# Substitutions in a nanobody against a BPSL0067 family protein

The starting design is a 121-residue nanobody (VHH) with no reliably predicted position on its target, a BPSL0067 family protein from Oxalobacteraceae. Every structure and outcome here reflects a computed view of the interface, and none comes from an experiment.

Target sequence: MPYTAKKNFTEQAKIFGNGQCVALVRELTGAPASSTWREGDKLVDLLEINAPIAAGTAIATFFDGRYPNWPHGNHAAIFLRWVSNGIEVFHQWKGKAPHRRVLYFGRSQAQTFLRAEHYSVVK

Starting binder: QLQLVETGGGLVKPGGSLRLSCVVSGFSVFPLSIAWVRQAPGKELEWVSSIFYVLNRLYYEDSVKGRFTISTDNAKNTLYLQMSSLKPEDTAVYYCARGLSPTDVRAMDHWGQGTQVTVSS

Residues are numbered sequentially along each chain, without an antibody numbering scheme. Each round makes one substitution in the running best, initially the starting design, and compares the two.

## Round 1: Tyr59Pro

What does Tyr59Pro do in the binder's CDR2 loop?

It lowers predicted affinity and is dropped. Neither version has a dependable pose, so contacts cannot explain the result, though proline may restrict the backbone unfavorably.

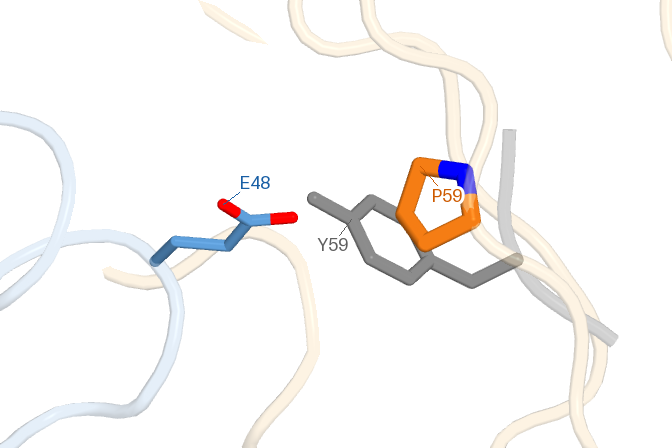
Tyr59Pro is shown with target Glu48, with the old side chain gray, the new one orange and the target blue. Only one of the repeated predictions is pictured each time, with dashes for its possible hydrogen bonds; the description keeps to bonds found in a majority of the models.

## Round 2: Phe52Arg

How does Phe52Arg, also in CDR2, fare?

It underperforms in silico, and Phe52 stays. A flat, nonpolar ring becomes a flexible, charged chain, but with neither design placed reliably, the effect on contacts is unknown.

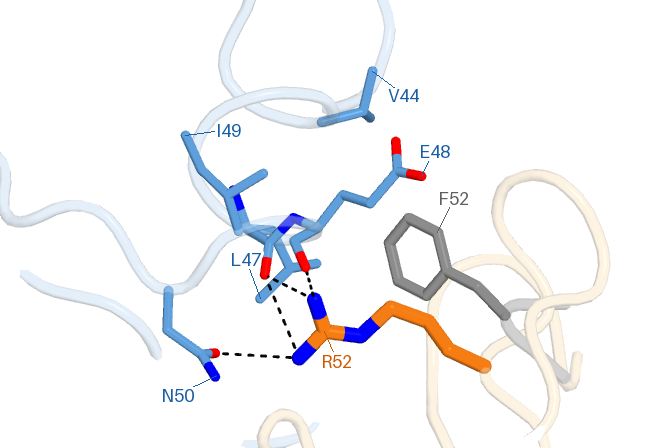
Phe52Arg appears with target Val44 and Leu47 through Asn50.

## Round 3: Ser101Tyr

What follows from Ser101Tyr in CDR3?

Predicted affinity is lower, leaving the starting design as the running best. Tyrosine may be too bulky here, although both poses are too uncertain to tell.

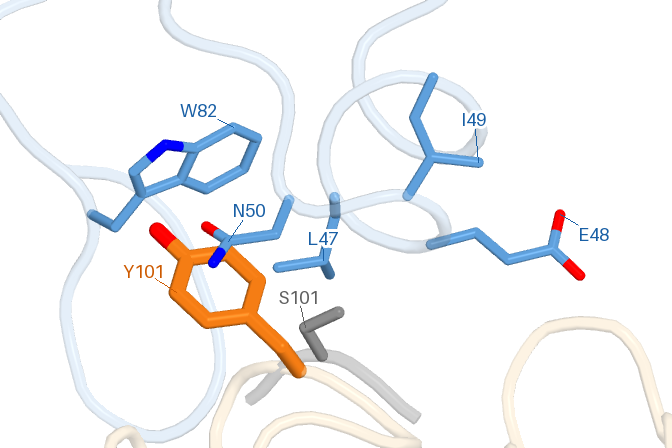
Ser101Tyr is drawn with target Leu47 through Asn50 and Trp82.

## Round 4: Val29Ala

How does Val29Ala in CDR1 compare?

It outperforms the start in silico and becomes the running best. The nanobody now has a credible pose, yet its Ala29 makes no consistent contact with the target. The benefit may be indirect, with a smaller side chain letting the loop settle differently.

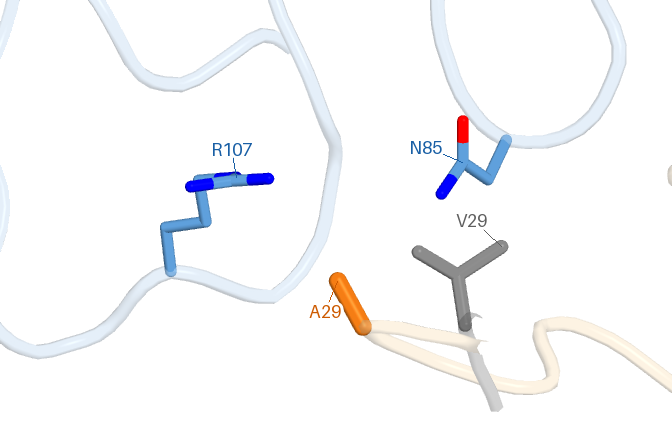
Val29Ala is shown with target Asn85 and Arg107.

## Round 5: Tyr59Asn

What happens with Tyr59Asn in CDR2?

Predicted affinity is about the same, so Tyr59 remains. The tyrosine hydrogen-bonds to target Glu48 and rests against it, whereas asparagine only grazes it. Elsewhere, binder Leu100 gains packing against target Phe105, while binder Ser101 loses its packing and Asp104 its hydrogen bond with target Asn50. These changes may roughly cancel.

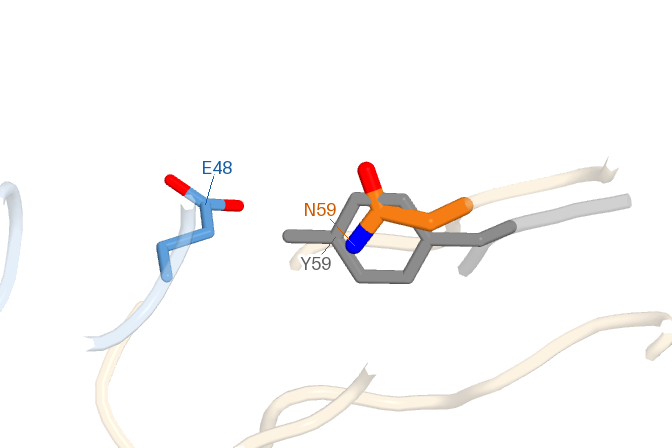
Tyr59Asn appears with target Glu48.

## Round 6: Val54Gln

Where does Val54Gln in CDR2 leave the design?

Its predicted affinity is far lower, and valine is retained. Binder Val54 nestles against target Val44 and Phe105, but with glutamine the pose becomes uncertain. A polar amide probably suits these hydrophobic neighbors poorly.

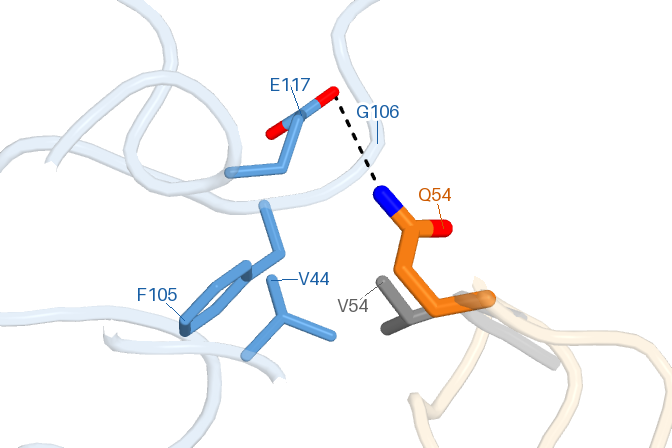
Val54Gln is drawn with target Val44, Phe105, Gly106 and Glu117.

## Round 7: Leu32Ile

What comes of Leu32Ile in CDR1?

The variant underperforms in silico and is set aside. Binder Leu32 lies against target Asn85 and Phe105, while the isoleucine version cannot be placed reliably. The side chains are isomers, which suggests that branching next to the backbone fits less well here.

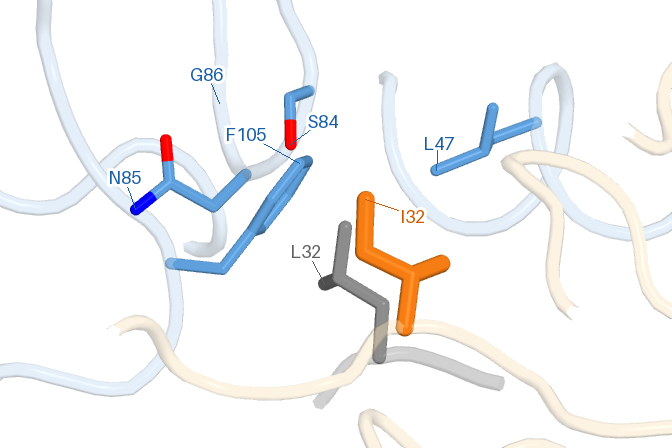
Leu32Ile is shown with target Leu47, Ser84, Asn85, Gly86 and Phe105.

## Round 8: Asp109Tyr

How does the design respond to Asp109Tyr in CDR3?

Predicted affinity is much lower, so Asp109 stays. It has no persistent target contact in the running best, yet replacing it leaves the pose unresolved. The contacts do not explain this; a large ring may disturb the loop's shape.

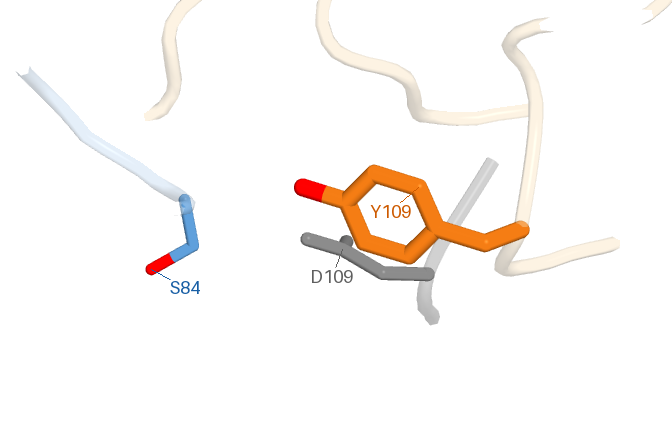
Asp109Tyr appears with target Ser84.

## Round 9: Leu55Glu

What is the effect of Leu55Glu in CDR2?

It underperforms badly in silico and is discarded. Binder Leu55 only brushes target Val44, Asp45 and Glu48, and the glutamate variant has no dependable placement. An added negative charge is probably repelled by this acidic stretch of helix.

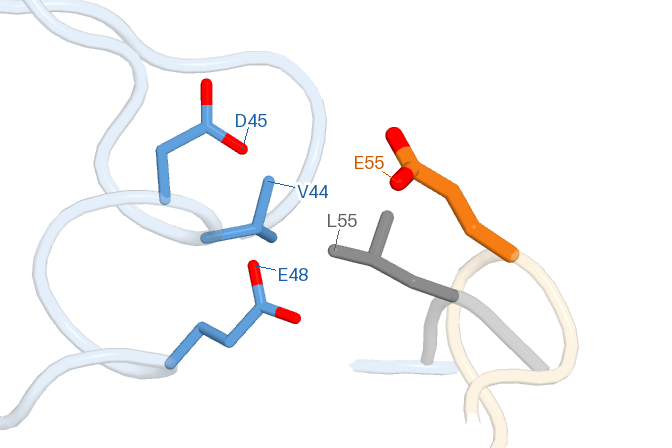
Leu55Glu is laid onto the earlier design's pose, with target Val44, Asp45 and Glu48.

## Round 10: Arg57Leu

How does Arg57Leu in CDR2 turn out?

Far lower predicted affinity means that the arginine is kept. Binder Arg57 forms a salt bridge with target Glu48, which leucine cannot do, and the variant's pose is uncertain. That charge pair likely helps anchor the loop.

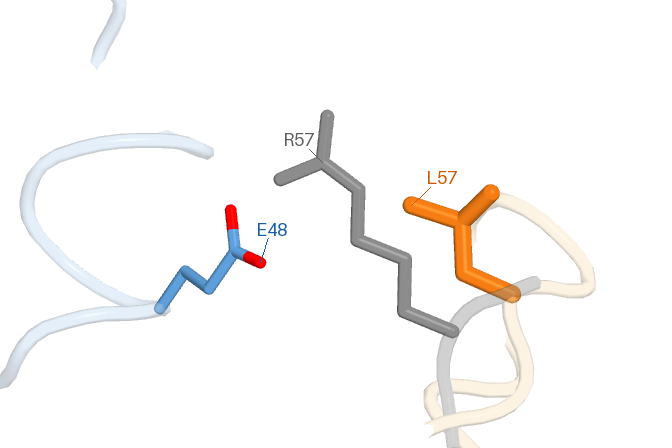
Arg57Leu is drawn with target Glu48.

## Round 11: Pro102Tyr

What does Pro102Tyr do in CDR3?

The design underperforms by a wide margin in silico, and Pro102 remains. Proline sits against target Glu48, whereas tyrosine yields no trustworthy pose. The compact, rigid proline may both shape the loop and fit where a larger ring cannot.

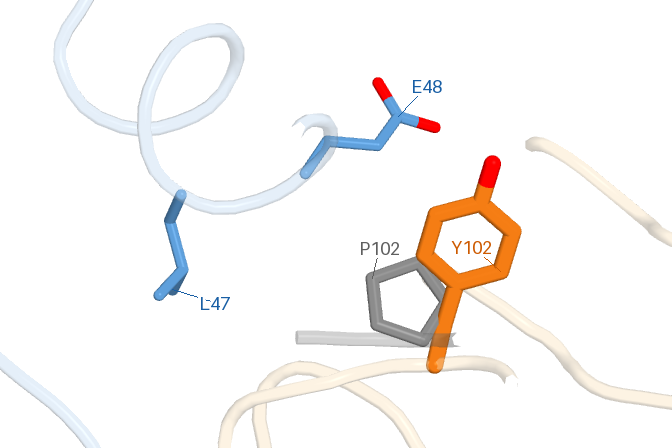
Pro102Tyr is shown with target Leu47 and Glu48.

## Round 12: Tyr59Lys

How does Tyr59Lys in CDR2 fare?

Predicted affinity is higher, and the substitution joins Val29Ala in the running best. Tyrosine's hydrogen bond and packing with target Glu48 give way to a salt bridge. Since neither asparagine nor proline helps here, the positive charge is a plausible cause.

Contacts also shift in the binder's CDR3, where Arg98, Thr103 and Asp109 gain hydrogen bonds to target Asn85, Asn50 and Ser84, respectively. Binder Ser101 loses its hydrogen bond to the target's Leu47 backbone and its packing against Asn50, and binder Asp104 no longer bonds to that asparagine. This rearrangement may contribute too.

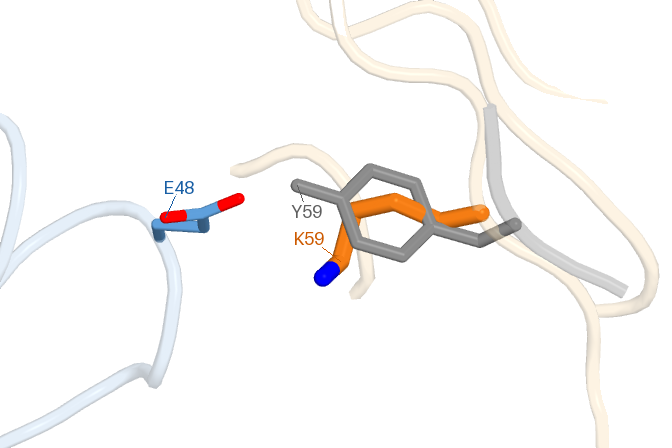
Tyr59Lys appears with target Glu48.

## Round 13: Arg98Thr

What follows from Arg98Thr in CDR3?

It gives much lower predicted affinity and is not carried forward. Binder Arg98 hydrogen-bonds to target Ser84, including its backbone, and to Asn85. With threonine the nanobody's placement is unclear, perhaps because the short side chain cannot reach those partners.

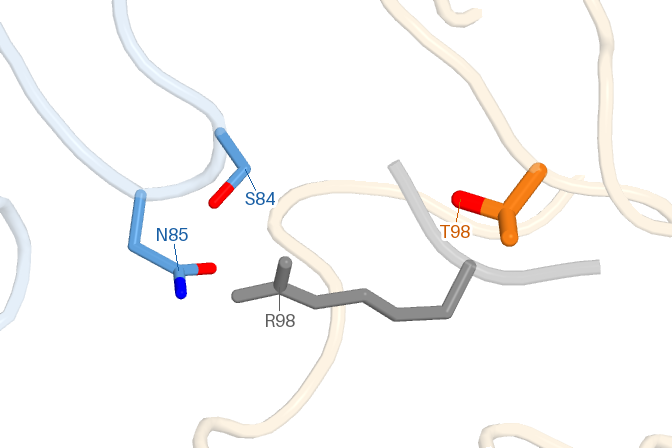
Arg98Thr is drawn with target Ser84 and Asn85.

## Round 14: Arg98Gln

What about Arg98Gln at the same position?

This variant underperforms heavily in silico, so Arg98 stays. Glutamine makes only glancing contact with target Ser84 in place of arginine's hydrogen bonds. Binder Asp109 also loses its bond to Ser84, while the backbone of binder Phe30 gains one to target Asn85. Polarity alone seems a poor replacement for arginine's reach and hydrogen-bond donors.

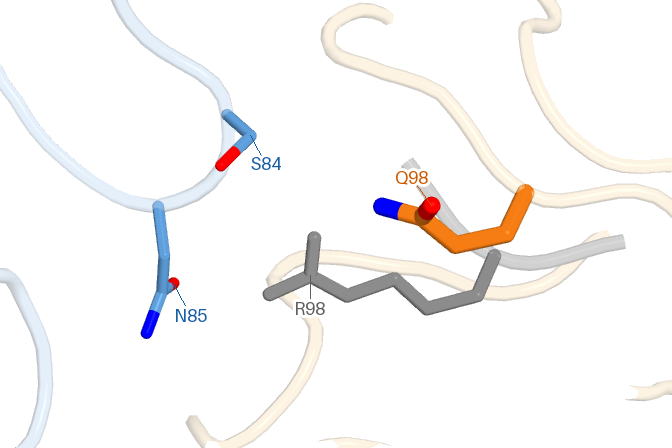
Arg98Gln is shown with target Ser84 and Asn85.

## Round 15: Val54Leu

How does Val54Leu in CDR2 compare?

It outperforms the running best in silico and is kept. Like valine, leucine presses against target Val44 and Phe105, and binder Leu55 now also rests against target Glu48. Given the glutamine result, this site appears to welcome a larger side chain provided it is nonpolar.

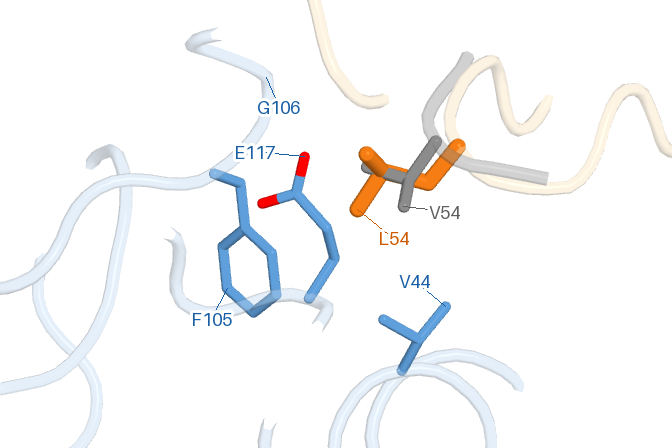
Val54Leu appears with target Val44, Phe105, Gly106 and Glu117.

## The resulting design

The overall best carries Val29Ala, Val54Leu and Tyr59Lys. Its predicted affinity is far higher than the starting design's, and its interface is modelled with moderate confidence.

Final binder: QLQLVETGGGLVKPGGSLRLSCVVSGFSAFPLSIAWVRQAPGKELEWVSSIFYLLNRLKYEDSVKGRFTISTDNAKNTLYLQMSSLKPEDTAVYYCARGLSPTDVRAMDHWGQGTQVTVSS

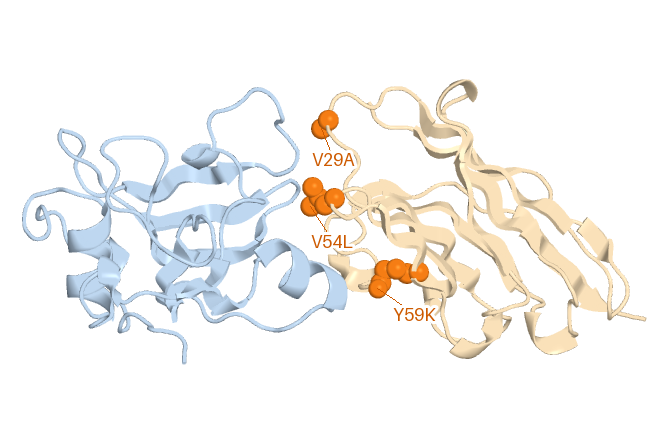
The whole final complex shows the target in pale blue and the binder in pale orange, with side chains that differ from the start as orange spheres.

## What this target wants from a binder

The predictions favor positive charge around the target's helical Glu48, supplied by binder Arg57 and Lys59, with the compact Pro102 alongside. They also favor nonpolar cover for the hydrophobic surface nearby. Binder Phe52, Leu54 and Leu55 gather around target Val44, binder Leu32 and Leu54 meet target Phe105, and binder Leu100 spans target Leu47, Trp82 and Phe105. Binder Phe30 lies against target Gly106.

The target's polar loops are met by hydrogen bonds. Binder Arg98 reaches Ser84 and Asn85, Asp109 also bonds to Ser84, and the small hydroxyl side chains of Ser101 and Thr103 engage target Asn50. Binder positions 30, 100 and 103 are not varied, so their roles rest on modelled contacts alone. At position 29, alanine is preferred to valine despite making no lasting contact.

In the binder, the predictions argue against negative charge at 55, a polar amide at 54, arginine at 52, isoleucine at 32 and proline at 59. They also disfavor bulky tyrosine at 101, 102 or 109, and trading either Arg57 or Arg98 for a shorter, neutral side chain.